Interviewer: The target is an Archease domain-containing protein: MPYWLREHTADVAVEAEAQTLDGVFAAVADGLASTMCDSIPETGGDRFQLSVEAESREALLFDYLDQLIYERDVRSVLPVENDATVTEDGDRWAVDASARGIPFDDVEAREIKAVTYSDLALEETADGWRAYVVFDV

The starting nanobody, numbered sequentially along its chain, is: QLQLVESGGGLVQAGGSLRLSCTASGSASSMGWFRQGPGKEREFVAVIRVFDGPTNYVDSVKGRFTISRDNAKNTLYLQMNSLKSEDTAVYYCAAMTFSNRKERRYWGKGTRVTVSS

Backbone model:
């Protein structure tokens, strides 16, 4: 019975802290960019906007980061310098966000394949908010 | 180096359906469909992420078009239902890769879809 050993890429994690929920969302998104690119240009690219809704803060964080990966692929850009505004309306959560989209011609970047929901954490702390998110490489 | 070959375009009446296919010669991170209508710029239609399968669509085709992929055949599909005259375009298969820290985008030659009223 044949079998084959295959290479398995290691996961990478981003941990972030901020005084606000808006801040920690933006910080994790900036962390995602840093997992892809070691040397992010200080200028270049155009800003673009995105909006996401979800049933909880944790689902919203997951969907927000997943949407950034979509925007990366559709626009062929690295999203950096992220801004986020998180709002609650009834039993729904929303984020309205923007990023500076650096064309991939202008950077060297490794692939992040997906956001992993397992081990995702989003916690209110004494000083604000903490998030922990794992990405597949 | 990655080659993409589309097929399945043709003439169809409004309200009809058509299925496009795209066979790829190698692996990609994401694959998708773009289209260019008469006198218009090429626009995004649909994308599928190869690793885990999530899809996204331009608003004008949501609920009517379905992107899918057969991993065994390395073939991308676009099922187009409830076609409208504004869907008339040349449809291009696209693949996005990351290799050696470089993102590259590859295009097929396109397949023509004409929707008659």
């Amino acid at each position: 019975m044949p079998y084959w050993l295959r290479e398995h890429t290691a996961d990478v994690a981003v941990e972030a802290e901020a005084q606000t929920l808006d801040g920690v969302f933006a910080a994790v998104a900036d962390g995602l960019a840093s997992t892809m690119c070691d040397s992010i240009p200080e200028t270049g690219g155009d800003r673009f906007q995105l909006s996401v809704e979800a049933e909880s803060r944790e689902a919203l964080l997951f969907d927000y980061l997943d949407q950034l990966i979509y925007e990366r692929d559709v626009r062929s850009v690295l999203p950096v310098e992220n801004d986020a505004t998180v709002t609650e309306d009834g039993d729904r959560w929303a984020v309205d966000a923007s990023a500076r989209g650096i064309p991939f011609d202008d950077v060297e970047a490794r692939e992040i394949k997906a956001v992993t929901y397992s081990d995702l954490a989003l916690e209110e702390t004494a000083d604000g908010w903490r998030a922990y998110v794992v990405f597949d490489v | 180096q990655l080659q993409l070959v589309e097929s399945g375009g043709g003439l169809v009446q409004a309200g009809g359906s058509l299925r496009l296919s795209c066979t790829a010669s190698g692996s990609a991170s994401s694959m998708g469909w773009f289209r260019q209508g008469p006198g218009k710029e090429r626009e995004f239609v649909a994308v599928i992420r190869v690793f885990d399968g999530p899809t996204n669509y331009v608003d004008s085709v949501k609920g009517r078009f379905t992107i899918s992929r057969d991993n065994a055949k390395n073939t991308l599909y676009l099922q187009m239902n409830s076609l409208k005259s504004e869907d008339t375009a040349v449809y291009y298969c696209a693949a996005m890769t990351f290799s050696n820290r470089k993102e590259r985008r590859y295009w097929g030659k396109g397949t023509r879809v004409t929707v008659s009223s």

Designer: All structures and binding outcomes here are computational predictions, and none has been measured.

Interviewer: What happens with Phe51 to Leu, in the binder's second binding loop, CDR2?

Designer: Predicted affinity drops sharply. Phe51 rests against the target's Lys113, Ala114 and Asp136, all in strands, and with leucine no reliable bound arrangement emerges. Leucine is still hydrophobic, so this patch probably needs the broad, flat face of a ring. The starting design remains the current lead.

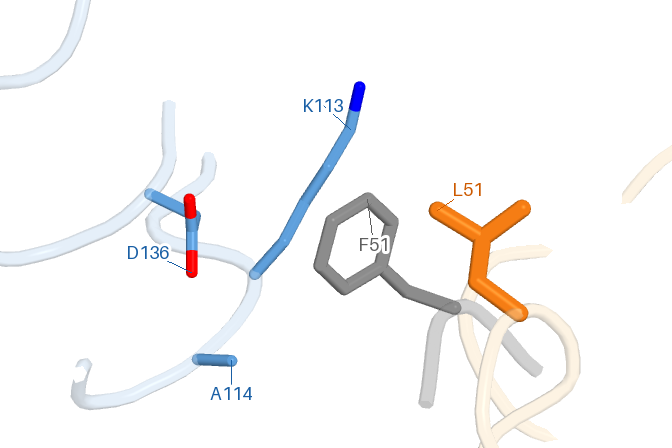
Binder Phe51 to Leu is shown near target Lys113, Ala114 and Asp136, with the old side chain gray, the new one orange and target residues blue. Dashes in these pictures mark polar contacts in a single prediction; a bond that most other predictions lack is treated as absent in the text.

Interviewer: How about Phe98 to Asn, in the binder's CDR3?

Designer: That is a large predicted loss. Phe98 nestles among the target's Arg72, Phe104, Arg110 and Glu111. Although most of these are charged, their long side chains have carbon stretches that a ring can lie against. Small, polar asparagine likely cannot fill that space, and the variant has no convincing placement on the target.

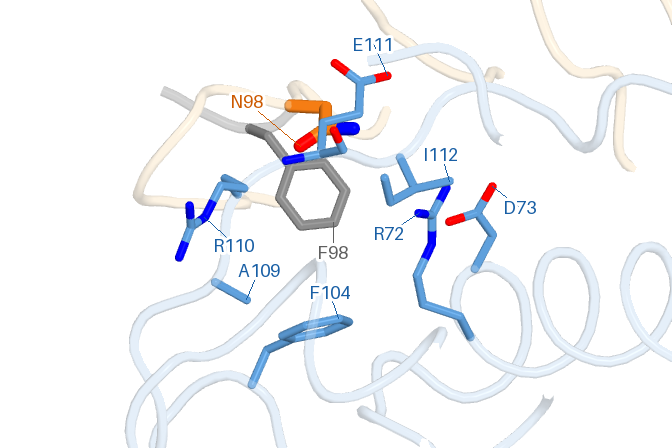
Binder Phe98 to Asn is shown with target residues including Arg72, Phe104, Arg110 and Glu111.

Interviewer: And the binder's Phe98 to Gln?

Designer: Predicted affinity again falls far below the current lead's, and the complex is uncertain. Glutamine is a carbon longer than asparagine, so extra reach alone does not appear to replace the ring's packing.

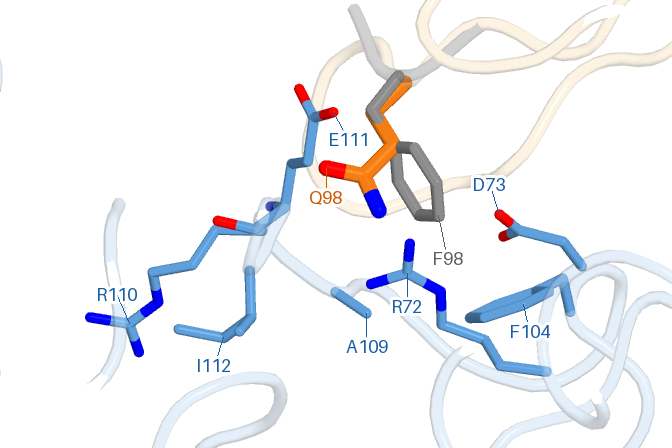
Binder Phe98 to Gln appears among target Arg72, Phe104, Arg110 and Glu111.

Interviewer: What does Ser29 to Pro do in the binder's CDR1?

Designer: It brings a steep predicted loss. Ser29 hydrogen-bonds to Glu111 in a target loop, whereas the proline variant cannot be placed with confidence. Proline has no hydroxyl and also restricts the backbone, so either the missing bond or an altered loop shape could be responsible.

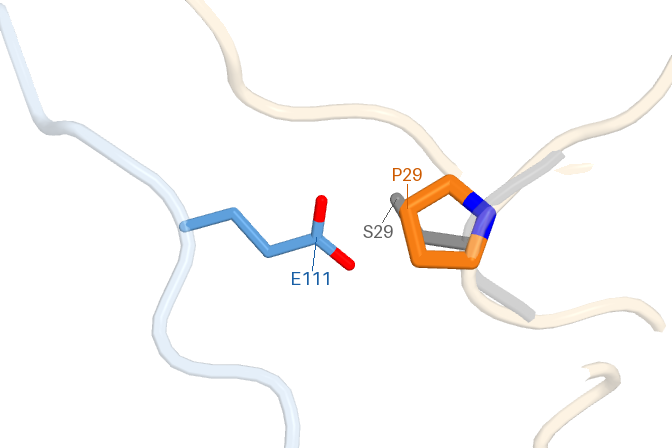
Binder Ser29 to Pro is shown beside target Glu111.

Interviewer: Back in the binder's CDR3, what about Arg101 to His?

Designer: Predicted affinity decreases greatly. Arg101 forms a salt bridge with the target's Asp38 and a backbone-to-backbone hydrogen bond with its Ala109, while lying close to the like charge of its Arg110. Histidine gives no dependable complex. Its bulky ring, held near the backbone, may fit poorly, but the contacts do not settle the cause.

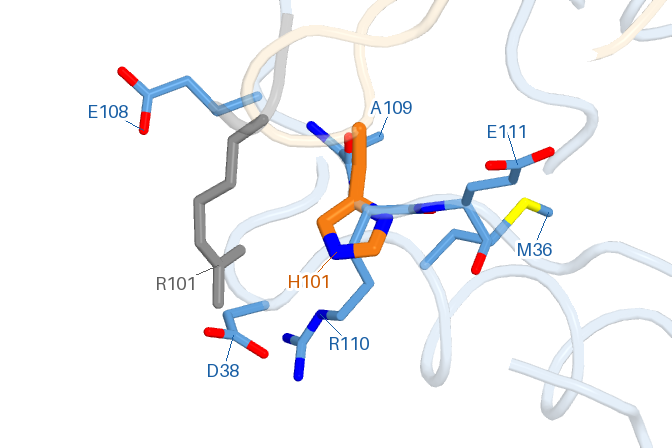
Binder Arg101 to His is shown near target Asp38, Glu108, Ala109 and Arg110.

Interviewer: How does Thr55 to Tyr fare, at the end of the binder's CDR2?

Designer: The predicted loss is large. Thr55 hydrogen-bonds through its backbone to Tyr70 on a target helix. Tyrosine could in principle keep that bond, yet the variant's position on the target is unresolved. Perhaps replacing a small, branched side chain with a large ring disturbs the local backbone.

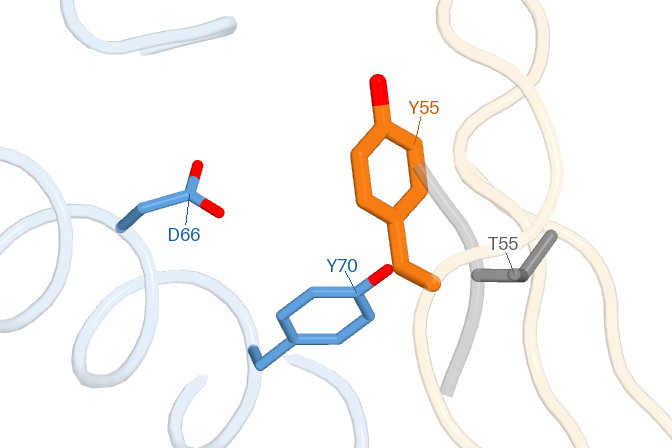
Binder Thr55 to Tyr appears with target Asp66 and Tyr70.

Interviewer: What comes of Ser30 to Lys in the binder's CDR1?

Designer: Binding is predicted to be much weaker. Ser30 sits against the target's Asp73 and hydrogen-bonds to it, while lysine yields no trustworthy arrangement. A positive charge might seem suited to aspartate, but lysine is probably too long for such close quarters, and the target's positive Arg72 is nearby.

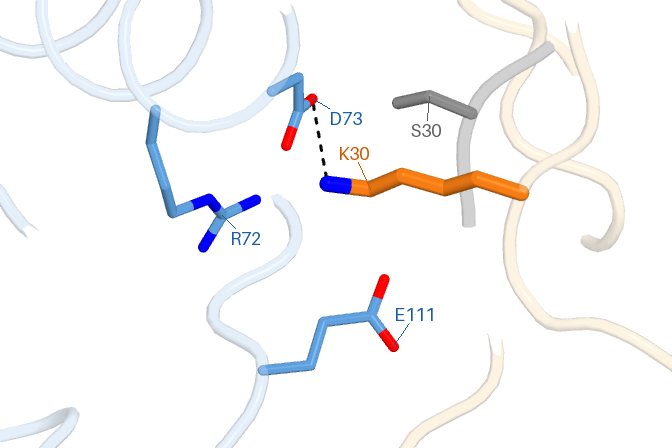
Binder Ser30 to Lys is shown with target Arg72, Asp73 and Glu111.

Interviewer: And the binder's Phe98 to Lys?

Designer: This variant shows a large predicted loss, so the starting design is still the current lead. Lysine might in principle pair with the target's Glu111, but no clear binding mode appears. It gives up the ring and would bring positive charge near the target's Arg72 and Arg110, and both changes could hurt.

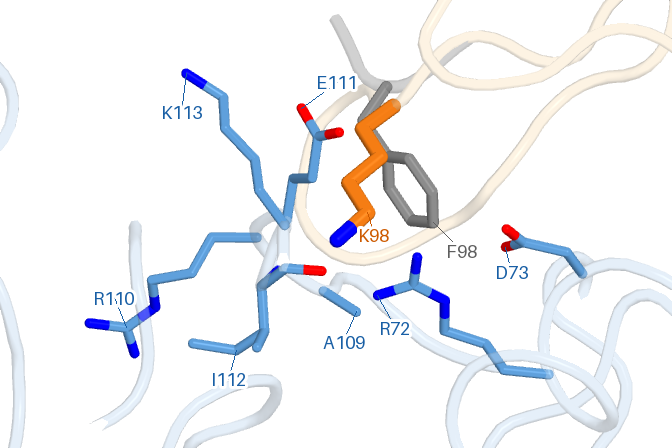
Binder Phe98 to Lys appears near target Arg72, Asp73, Arg110 and Glu111.

Interviewer: What about the binder's Arg101 to Asn?

Designer: Predicted affinity increases, and this variant becomes the current lead. Asn101 keeps the backbone hydrogen bond with the target's Ala109, while shedding both the salt bridge to Asp38 and the like-charge encounter with Arg110. Elsewhere, binder Arg105 gains a hydrogen bond to the backbone of target Val74.

Relief from repulsion may outweigh the lost salt bridge. That cannot be the whole explanation, since histidine is also mostly neutral and fares badly. Asparagine's smaller size or its backbone preferences probably matter too.

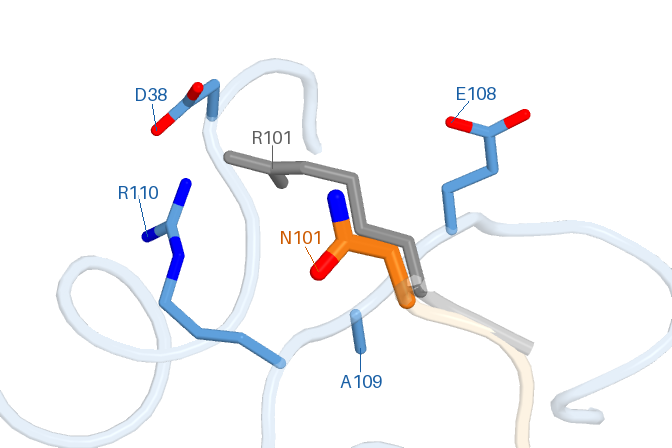
Binder Arg101 to Asn is shown with target Asp38, Glu108, Ala109 and Arg110.

Interviewer: With Asn101 carried forward, what does the binder's Phe98 to Asn do?

Designer: It causes a large predicted loss against the current lead. Phe98 still lies against the target's Arg72, Phe104, Arg110 and Glu111, and replacing it again leaves the complex undefined. The nearby mutation at 101 does not seem to make the ring dispensable.

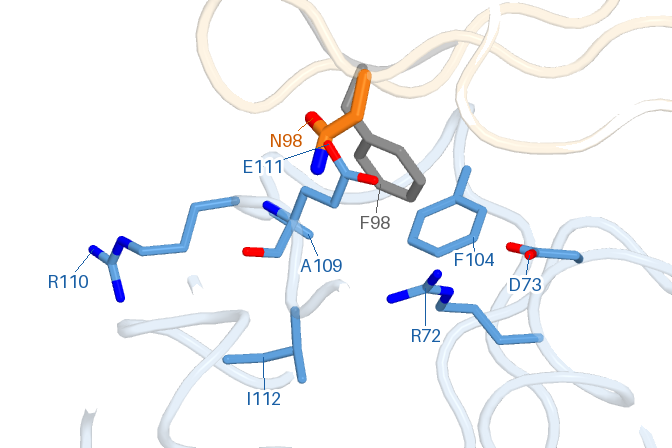
Binder Phe98 to Asn is shown among target Arg72, Phe104, Ala109, Arg110 and Glu111.

Interviewer: How about Arg49 to Ala, in the binder's CDR2?

Designer: Predicted affinity falls steeply. Arg49 forms a salt bridge with the target's Asp66, leans on Ile69 and hydrogen-bonds to the backbone of Lys113, linking a helix to a strand. Alanine has neither the reach nor the charge for this, which likely explains why the variant finds no credible fit.

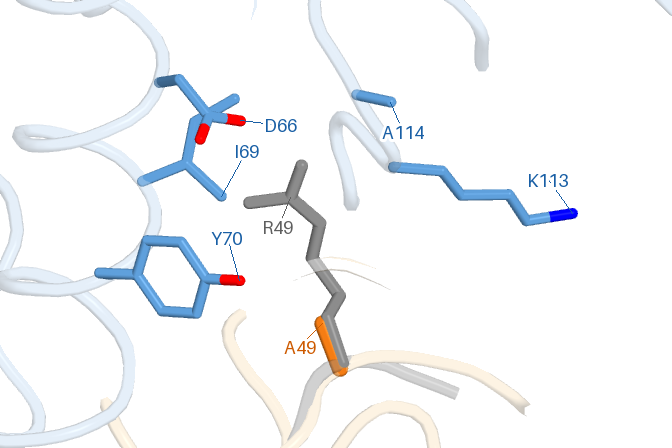
Binder Arg49 to Ala appears with target Asp66, Ile69, Tyr70 and Lys113.

Interviewer: What is the effect of Glu103 to Phe in the binder's CDR3?

Designer: It gives a predicted gain and joins Asn101 in the current lead. Glu103 hydrogen-bonds to the target's Ser76 and touches its Phe104. The new ring gives up that bond and packs against the target's Asp73, Ser76 and Phe104. Broader packing, and removing a negative charge near Asp73, plausibly account for the gain.

There are costs elsewhere. Binder Ser30 stops packing against target Asp73, and binder Lys102 and Arg105 lose their hydrogen bonds to the backbones of target Val107 and Asp73, respectively. A variant can therefore lose hydrogen bonds and still rank higher.

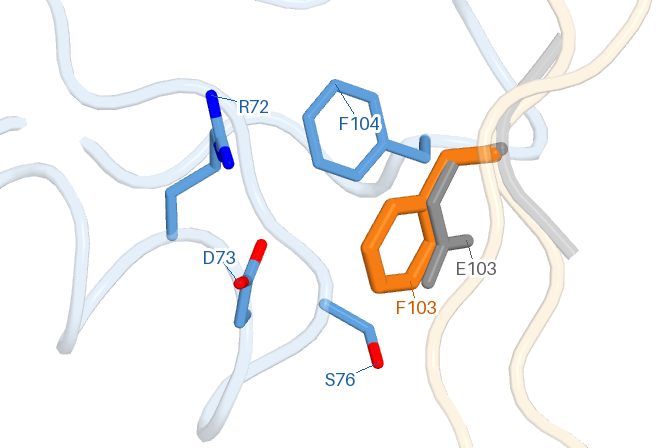
Binder Glu103 to Phe is shown with target Arg72, Asp73, Ser76 and Phe104.

Interviewer: On that background, how does the binder's Phe98 to Lys fare?

Designer: The result is a large decrease in predicted affinity. In the current lead, Phe98 touches the target's Ala109 as well as Arg72, Phe104, Arg110 and Glu111. With lysine, the binder again cannot be positioned reliably, suggesting that the ring at 103 cannot cover for the one at 98.

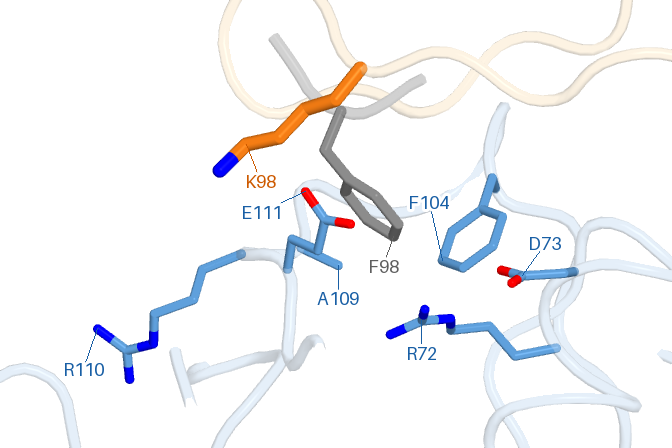
Binder Phe98 to Lys appears among target Arg72, Phe104, Ala109, Arg110 and Glu111.

Interviewer: What about Pro54 to Arg in the binder's CDR2?

Designer: Predicted affinity rises, and the current lead takes on this mutation too. Pro54 rests on the target's Tyr70 and hydrogen-bonds to it through the backbone. Arg54 trades those contacts for a salt bridge with target Asp66, which also pairs with binder Arg49. That attraction is the likely benefit. It may also offset the binder's Asp52, whose negative charge lies close to Asp66 in the starting design.

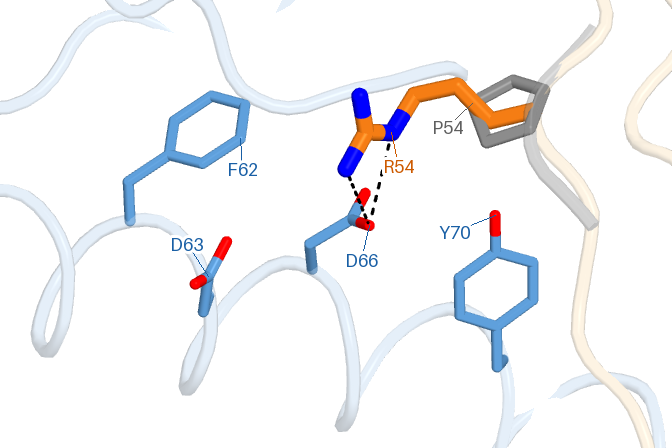
Binder Pro54 to Arg is shown with target Phe62, Asp63, Asp66 and Tyr70.

Interviewer: With Arg54 in place, what does the binder's Arg49 to Leu do?

Designer: It produces a large predicted loss, so the current lead stands. Arg49 here pairs with the target's Asp66 and lies against Tyr70, whereas leucine only grazes Asp73. Binder Thr55 and Asn56 also lose their hydrogen bonds to target Tyr70 and Gln67, respectively, although binder Arg105 regains its bond to the Asp73 backbone. Arg54 apparently cannot substitute for Arg49, which may help hold the whole loop against the helix.

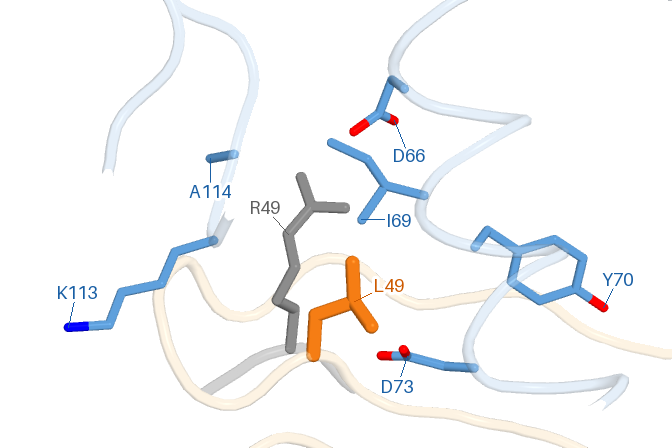
Binder Arg49 to Leu appears near target Asp66, Ile69, Tyr70 and Asp73.

Interviewer: Which design comes out best overall?

Designer: The one combining Pro54 to Arg, Arg101 to Asn and Glu103 to Phe. Its predicted affinity is far above the starting design's, and its interface is modelled with confidence.

Its sequence is: QLQLVESGGGLVQAGGSLRLSCTASGSASSMGWFRQGPGKEREFVAVIRVFDGRTNYVDSVKGRFTISRDNAKNTLYLQMNSLKSEDTAVYYCAAMTFSNNKFRRYWGKGTRVTVSS

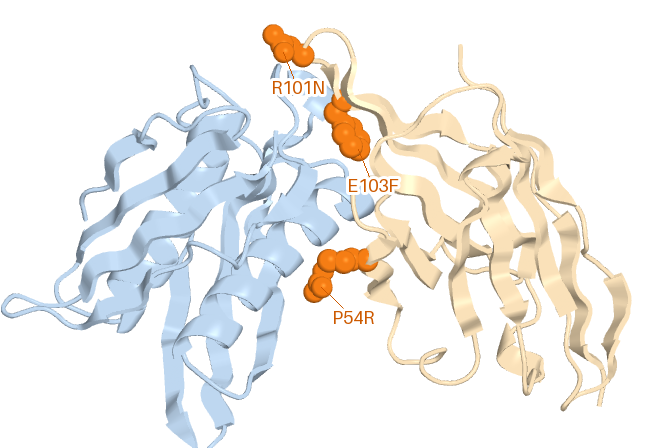
The whole final complex is shown with the target pale blue, the binder pale orange and the side chains that differ from the start as orange spheres.

Interviewer: What does this target want from a binder?

Designer: The predictions favor aromatic rings at binder positions 51, 98 and 103. Phe51 covers the target's strand residues Lys113, Ala114 and Asp136, Phe98 fits between its Arg72 and the loop running from Phe104 to Glu111, and Phe103 lies over its Asp73, Ser76 and Phe104. They also favor arginines at binder positions 49 and 54, both paired with target Asp66.

Around those anchors, compact polar side chains do best among the variants tried. Binder Ser29 and Ser30 hydrogen-bond to target Glu111 and Asp73, while binder Thr55 and Asn101 use their backbones to bond with target Tyr70 and Ala109.

In the binder, the predictions argue against leucine at 51, amides or lysine at 98, and alanine or leucine at 49. They likewise disfavor proline at 29, lysine at 30, tyrosine at 55 and histidine at 101, where small, neutral asparagine is also preferred to arginine beside the target's positive Arg110.